The target is a class I SAM-dependent methyltransferase from Cyanophyceae.

Target sequence: MKFDRPEQQIQKSWEANADAWTRAIEQNSIESRRAATDEAILQAVLRYGHRRVLDVGCGEGWLGRALAKHGVEVVGVDASRGLIDRAIEKSSGCFRAIGYDDIIADPLILGQSYDGIVCNFSLLGEEIGGLLRSLRQATVSDGHLLIQTVHPFTACQQQPYVDGWKIETFDNFGGAFREPMPWYFRTVSSWFQQVSKSGWRVCEFQEPIHPQTKIPLSMLLICQSPDD

Starting minibinder sequence: MSLDQELARSPDGQILLLAIAVFRYGNDIKYSKGDKKRILKNEDEMSVDEIVKRLKKVRKRAGVSEDEFKEYLKENGLTSSSLE

Predicted structure:
Amino acid sequence: MKFDRPEQQIQKSWEANADAWTRAIEQNSIESRRAATDEAILQAVLRYGHRRVLDVGCGEGWLGRALAKHGVEVVGVDASRGLIDRAIEKSSGCFRAIGYDDIIADPLILGQSYDGIVCNFSLLGEEIGGLLRSLRQATVSDGHLLIQTVHPFTACQQQPYVDGWKIETFDNFGGAFREPMPWYFRTVSSWFQQVSKSGWRVCEFQEPIHPQTKIPLSMLLICQSPDD
Amino acid sequence: MSLDQELARSPDGQILLLAIAVFRYGNDIKYSKGDKKRILKNEDEMSVDEIVKRLKKVRKRAGVSEDEFKEYLKENGLTSSSLE
């Protein structure tokens, strides 16, 4: 399967599957999220004491709702109007329908003074450097960027361990998902390289592990802008 | 098969891939306690010499020539001596 404009297809898939995603999150039906990855990103934000957080690719807003219970101010952005509408229905938080190209064109569209920026399973395209550089402008001095992604060793599954486009068919998510999603697989070294080239520095690394199978489910990179 | 692909196929190789990434890009990186034990054997960092020693054991299985191995080491900054 191939796509002429894979980044546009990613957005098309999120929009087409907005209801399916919302139901899956409400029902807590995604095993990796239930087993480890939701808790990993939530605890990372709380442990660093972040008070004003930008949730990039926030979907229907679950992380913002969870963090708000701890007094954290969260602004959520997602390109999917359908998901943002769901987020607004579920809470009084700040949610805006903003795509990555808009952020690259005008970083001030996000607001400023975030001490934490979260990209939780939301960096799916091949080109992420422009976005990551733009996010530095929204971040306070010594603020953090937190990236959680499917663990590269687990995600490659017998396929070649090399950067490249993959297809998520959602077969393990049940029958409600209608549109497959392309996503750009990166090796561990490629992830670290992308972060470094974008002016961020990895300062903490975690591998959330399924408590029964002991398989690493995700990779969590906590990054900081270098002091200059 | 590339050395990276051979390494990705086993837990010991995956540890080396992580150690190489941290060596290249992760100045003063903080690990969880479990990851530090698994990846660094409870040392502050895995030395270049230890990484290269373990990579040599995998090289023959992956079918990587000595010249290709030297290039791999150079590309990843894994020369154990600045004079080599």
């Amino acid at each position: 399967m191939k796509f002429d404009r894979p980044e546009q297809q990613i957005q098309k898939s999120w929009e087409a599957n907005a209801d399916a995603w919302t139901r899956a999150i409400e029902q807590n039906s995604i095993e990796s999220r239930r087993a480890a990855t939701d808790e990993a990103i939530l605890q990372a934000v709380l442990r660093y004491g972040h008070r004003r957080v930008l949730d990039v690719g926030c979907g229907e807003g679950w992380l913002g709702r969870a963090l708000a219970k701890h007094g954290v101010e969260v602004v959520g952005v997602d390109a999917s109007r359908g998901l943002i509408d769901r987020a607004i229905e579920k809470s009084s938080g700040c949610f805006r329908a903003i795509g990555y190209d808009d952020i690259i064109a005008d970083p001030l569209i996000l607001g400023q003074s975030y001490d934490g920026i979260v990209c939780n399973f939301s960096l799916l395209g091949e080109e992420i450097g422009g976005l990551l550089r733009s996010l530095r402008q929204a971040t306070v001095s010594d603020g953090h960027l937190l990236i959680q992604t499917v663990h590269p060793f687990t995600a490659c599954q017998q396929q070649p361990y090399v950067d490249g486009w993959k297809i998520e068919t959602f077969d393990n998510f049940g029958g409600a998902f209608r549109e497959p999603m392309p996503w750009y697989f990166r090796t561990v070294s490629s992830w670290f390289q992308q972060v470094s080239k974008s002016g961020w520095r990895v300062c903490e690394f975690q591998e959330p592990i399924h408590p029964q199978t002991k398989i690493p489910l995700s990779m969590l990179l906590i990054c900081q802008s270098p002091d200059d | 098969m590339s050395l990276d692909q051979e390494l990705a196929r086993s837990p010991d190789g995956q540890i080396l891939l992580l150690a190489i990434a941290v060596f290249r890009y992760g100045n003063d990186i903080k690990y969880s306690k479990g990851d530090k034990k698994r990846i660094l054997k409870n040392e502050d960092e895995m030395s270049v010499d230890e990484i290269v020693k373990r990579l040599k054991k995998v090289r023959k299985r992956a079918g990587v020539s000595e010249d290709e191995f030297k290039e791999y080491l150079k590309e990843n900054g894994l020369t154990s001596s600045s004079l080599e």

Nothing here has been tested in an assay: the structures and all effects on binding are a model's predictions.

What happens when the binder takes the mutation K33→R?

It ranks about the same, so the starting design remains the parent sequence, the best so far. In the binder's first strand, K33 has no lasting contact, whereas arginine reaches target I209 and forms a salt bridge with target E207. Binder R38 loses its own bridge to E207, so the exchange may cancel out.

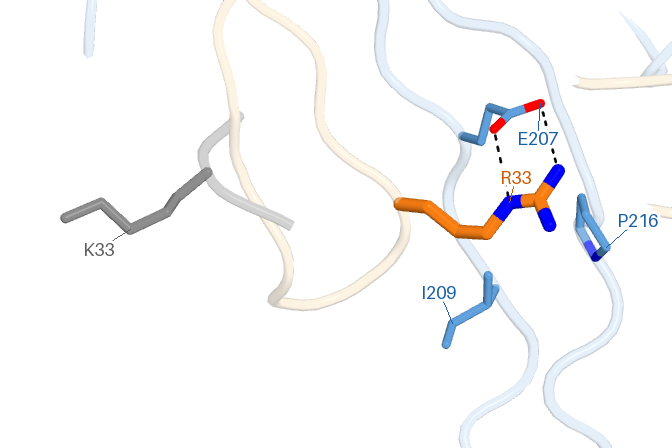
K33→R near target E207, I209 and P216, with the old binder overlaid on the new pose (old side chain gray, new orange, target residues blue). In every panel, a dashed line is a polar contact in that particular model; the description keeps to bonds found in a majority of the models.

How does A8→S, in the first helix, fare?

The ranking holds level, and the mutation is dropped. Serine rests against target Y161 just as alanine does, and its hydroxyl finds no new partner.

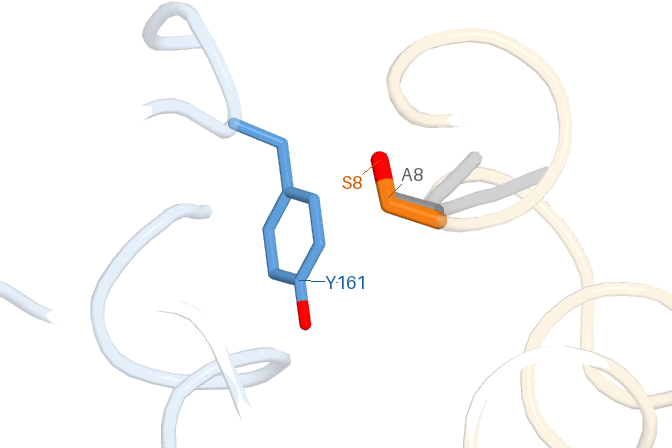
A8→S beside target Y161.

What do L17→S and I29→L do together?

This variant is expected to be a much weaker binder and is discarded. In the parent sequence, L17 meets target F153 and Y161, while I29 meets target F192, V202 and E204. Serine plausibly gives up hydrophobic contact with the rings, but the variant cannot be placed reliably, and neither mutation can be singled out.

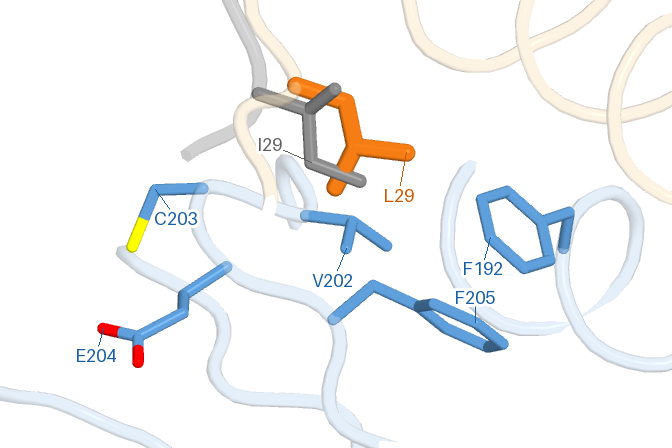
I29→L with target F192 and V202 through F205.

And A8→P with R9→K and D28→S?

The trio ranks far lower and is dropped. Beforehand, A8 touches target Y161, D28 grazes target C203, and R9 has no regular partner. Proline may disrupt the first helix, though the modelled complex is too uncertain to show what happens.

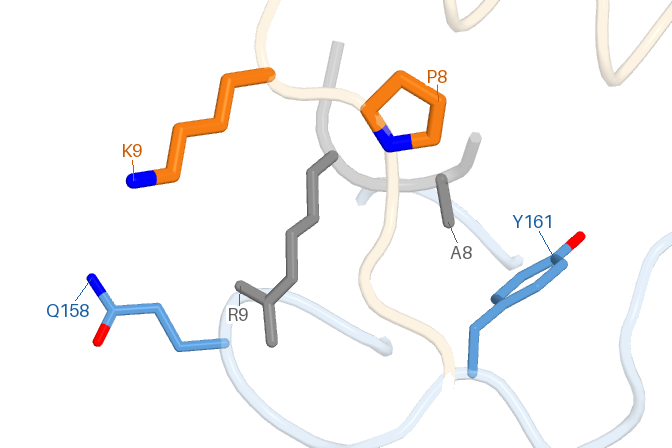
A8→P and R9→K near target Q158 and Y161.

What is the effect of I29→F?

Predicted binding is about unchanged, and isoleucine stays. The ring adds target C203 and F205 to isoleucine's contacts, but binder K30 loses its backbone hydrogen bond to F205 and its contact with target E204. Extra bulk seems to come at the cost of strand pairing.

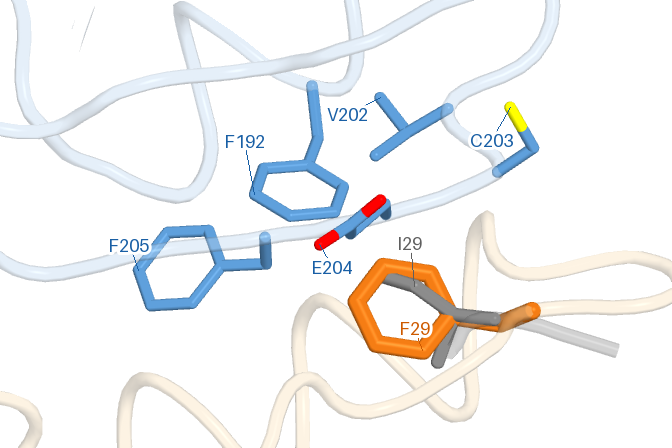
I29→F with target F192 and V202 through F205.

Where do D4→E and I29→V leave the design?

It ranks higher and becomes the parent sequence. The longer E4 settles against target Y161, which aspartate only brushes. V29 keeps target V202 and E204 while giving up F192, which binder V22 now meets. Either mutation, or both, could account for the gain.

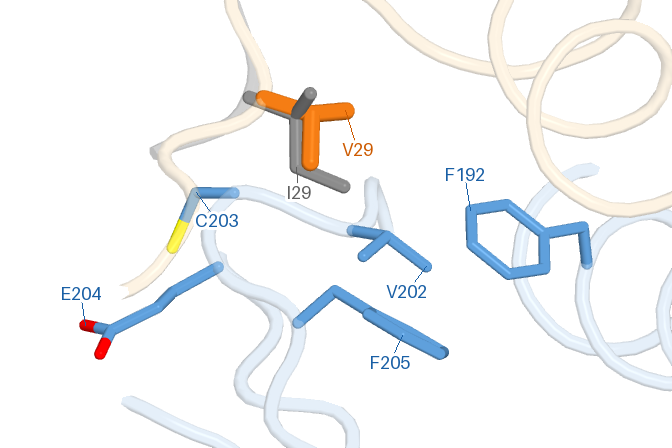
I29→V with target F192 and V202 through F205.

What about L17→Y, A21→E and N27→H?

The result is expected to be a weaker binder and is not kept. The binder shifts, with Y17 hydrogen bonding to target Y161 and S189, and H27 losing asparagine's faint contact with target R201 and V202. E21 bonds to S189 but loses alanine's contacts with target V188 and F192, suggesting that polar bonds substitute poorly for that hydrophobic fit.

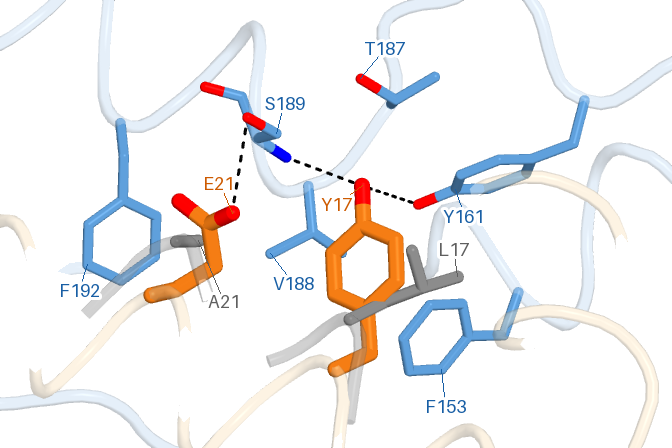
L17→Y and A21→E among target F153, Y161, V188, S189 and F192.

How does a trial of A21→Y, S32→T and D35→L turn out?

It ranks lower, leaving the parent sequence in place. T32 gains target Q206, and L35 lies against target F205 and E207. Y21 hydrogen bonds to target Y161 but loses F192, while binder Q5 loses its bond to the Y161 backbone. Position 21 may have too little room for a ring.

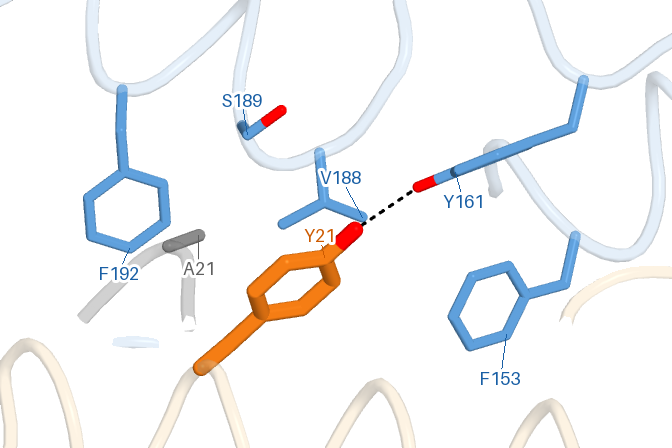
A21→Y among target F153, Y161, V188, S189 and F192.

What does K33→R do on the current parent sequence?

Again the rank hardly moves, and lysine stays. Arginine bridges to target E207 and reaches I209 and P216, contacts that lysine lacks. Binder L18 meanwhile loses target F153 and V188, perhaps offsetting the gain.

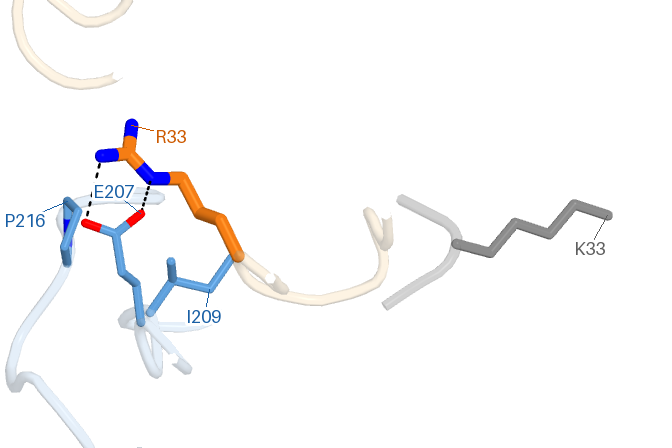
K33→R near target E207, I209 and P216, with the old binder overlaid on the new pose.

What follows from A21→G and K30→R?

A much weaker binder is expected, so both are dropped. Glycine only skims target F192, where alanine fits against V188, S189 and F192, and it may also loosen the second helix. R30 preserves the backbone pairing, bridges to target E204 and bonds to target Y48, but approaches the like charge of target R47. Either mutation could be costly.

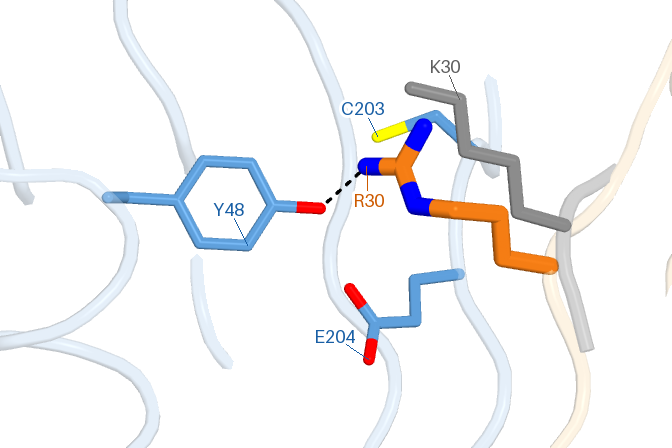
K30→R with target Y48, C203 and E204.

How do A8→L and K33→R fare as a pair?

They rank level with the parent sequence and are not adopted. Leucine extends beyond target Y161 to F153, and arginine again engages target E207, I209 and P216. Possibly balancing this, binder L17 loses Y161 and binder R38 loses its salt bridge.

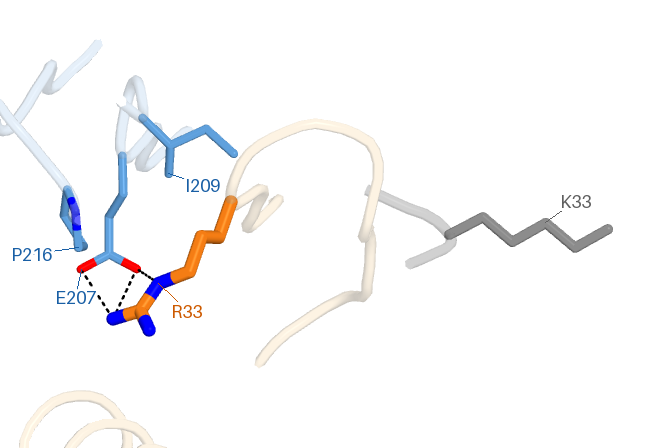
K33→R beside target E207, I209 and P216, with the old binder superimposed on the new pose.

What comes of Q14→R, L17→D and K30→L?

The design ranks far lower and is set aside. R14 adds target C156 and Y161, and L30 retains the strand pairing. D17 trades leucine's contact with target F153 for hydrogen bonds to Y161, V188 and S189, while the binder shifts and its Q5 leaves target P160 and Y161. Burying a charge beside aromatic rings is one likely cost.

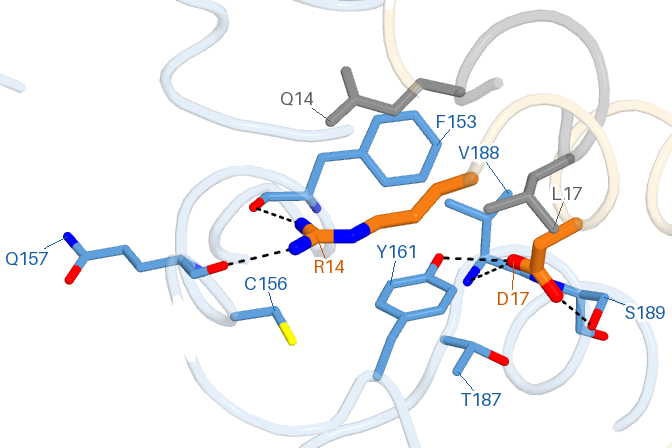
L17→D and Q14→R among target F153, C156, Q157, Y161, V188 and S189.

What if N27→D accompanies A8→L and K33→R?

This combination is expected to be a stronger binder and becomes the parent sequence. L8 and R33 make the same contacts as in their paired trial, so N27→D appears to tip the balance. Contacts do not explain why, since D27 holds no target residue steadily. Longer-range attraction to target R201, which N27 grazes, is a possibility.

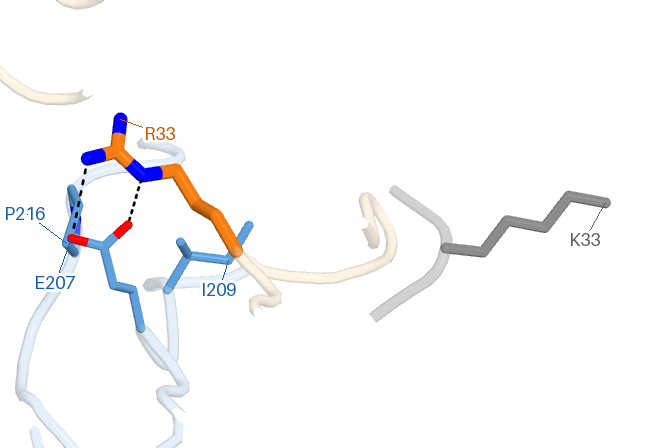
K33→R with target E207, I209 and P216, the old binder overlaid on the new pose.

How does the binder respond to L18→Y, Y25→K and Y31→F?

It ranks far lower, and none of them is kept. In the parent sequence, L18 meets target F153, V188 and F205, Y25 covers target F192, Q193 and S196, and Y31 hydrogen bonds to target E207. Crowding at 18, a lost ring at 25 or a lost hydroxyl at 31 could each matter, but the model finds no dependable arrangement to examine.

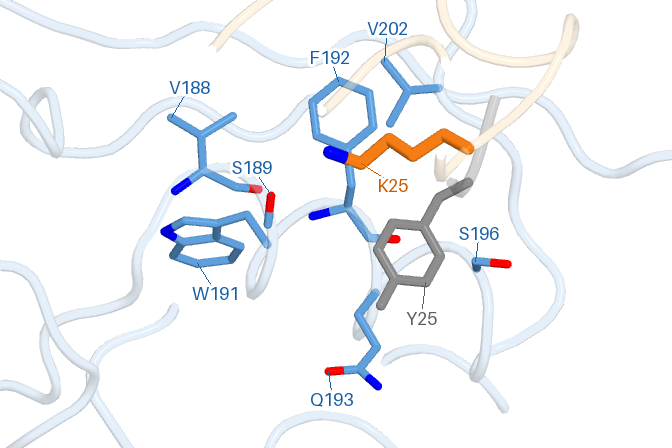
Y25→K near target S189, F192, Q193 and S196, with the variant overlaid on the earlier design's pose.

What does S32→I change?

Little in rank, so serine stays. Isoleucine adds contacts with target E204 and Q206, while binder R33 loses target I209. Both serine and isoleucine make backbone hydrogen bonds to target F205 and E207, suggesting that the main chain matters most here.

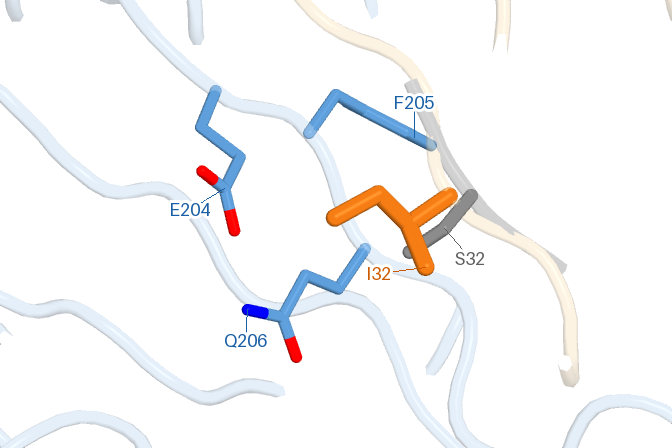
S32→I beside target E204, F205 and Q206.

And D28→S on its own?

It ranks higher and is carried forward. Like aspartate, serine makes only glancing contact with target C203, now also with V202. Elsewhere, binder Y25 gains target S189, and binder K30 is no longer close to the like charge of target R47, so the benefit may be indirect. The earlier drop involving D28→S thus more likely reflects A8→P or R9→K.

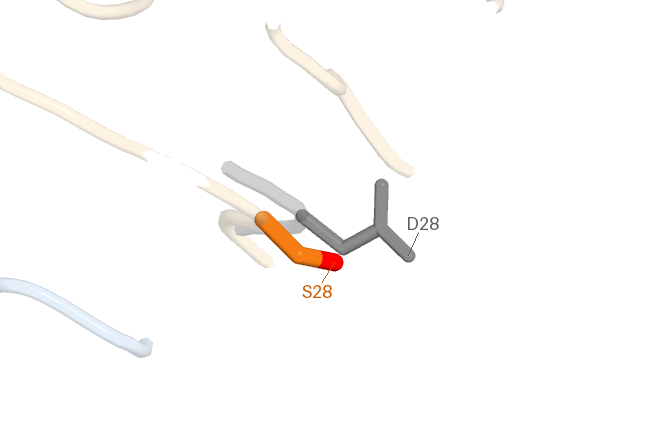
D28→S, with no target residue near enough to be drawn.

What is the outcome of L8→F, Y31→V and R33→K?

The variant is expected to be a much weaker binder and is rejected. F8 adds target C156, but V31 scarcely reaches target F205 and loses the hydrogen bond to E207. K33 gives up arginine's contacts, and the binder shifts. Since lysine and arginine rank alike in earlier trials, losing Y31 is a plausible, unproven cause.

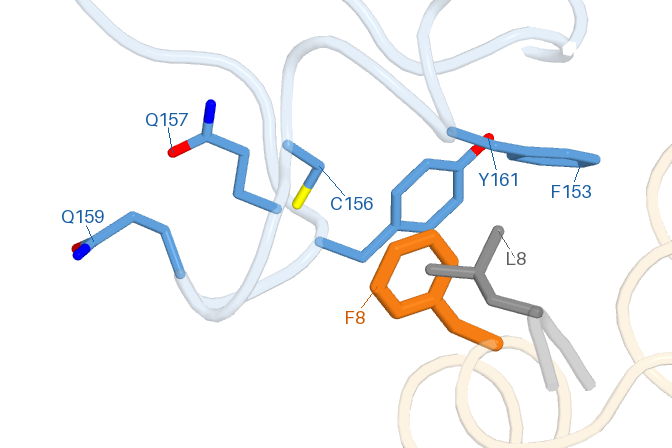
L8→F among target F153, C156, Q157, Q159 and Y161.

Which design is best overall?

The one carrying D4→E, A8→L, N27→D, D28→S, I29→V and K33→R ranks far higher than the start, and its interface is predicted with confidence.

Its sequence: MSLEQELLRSPDGQILLLAIAVFRYGDSVKYSRGDKKRILKNEDEMSVDEIVKRLKKVRKRAGVSEDEFKEYLKENGLTSSSLE

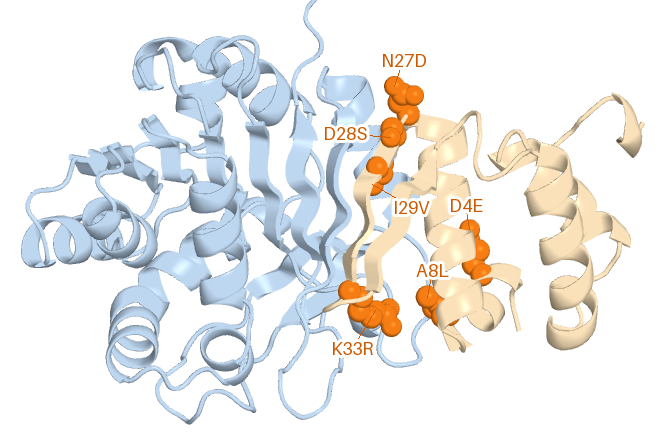
The whole final complex, with the target pale blue, the binder pale orange and side chains that differ from the start as orange spheres.

What does this target want from a binder?

The predictions favor helices that cover its hydrophobic surface, alongside a strand that pairs with its own. Binder L8, Q14 and L17 cover the patch formed by target F153 and Y161, with binder E4 against Y161 and Q5 bonding to that loop's backbone. Around target F192, the favored arrangement has nonpolar L18, V22 and V29, aromatic Y25 and a small alanine at 21.

Binder positions 30 and 32 supply backbone hydrogen bonds to target C203, F205 and E207, while Y31 offers a ring to F205 and a hydrogen bond to E207. R33 complements E207 but brings no predicted gain alone. At the rim, aspartate at 27 and serine at 28 are favored despite little direct contact.

The predictions argue against proline in the first helix, small polar or charged residues at 17, glycine or bulky residues at 21, and replacing the tyrosines at 25 and 31. Each of these cautions comes from combined mutations, so the individual costs remain uncertain.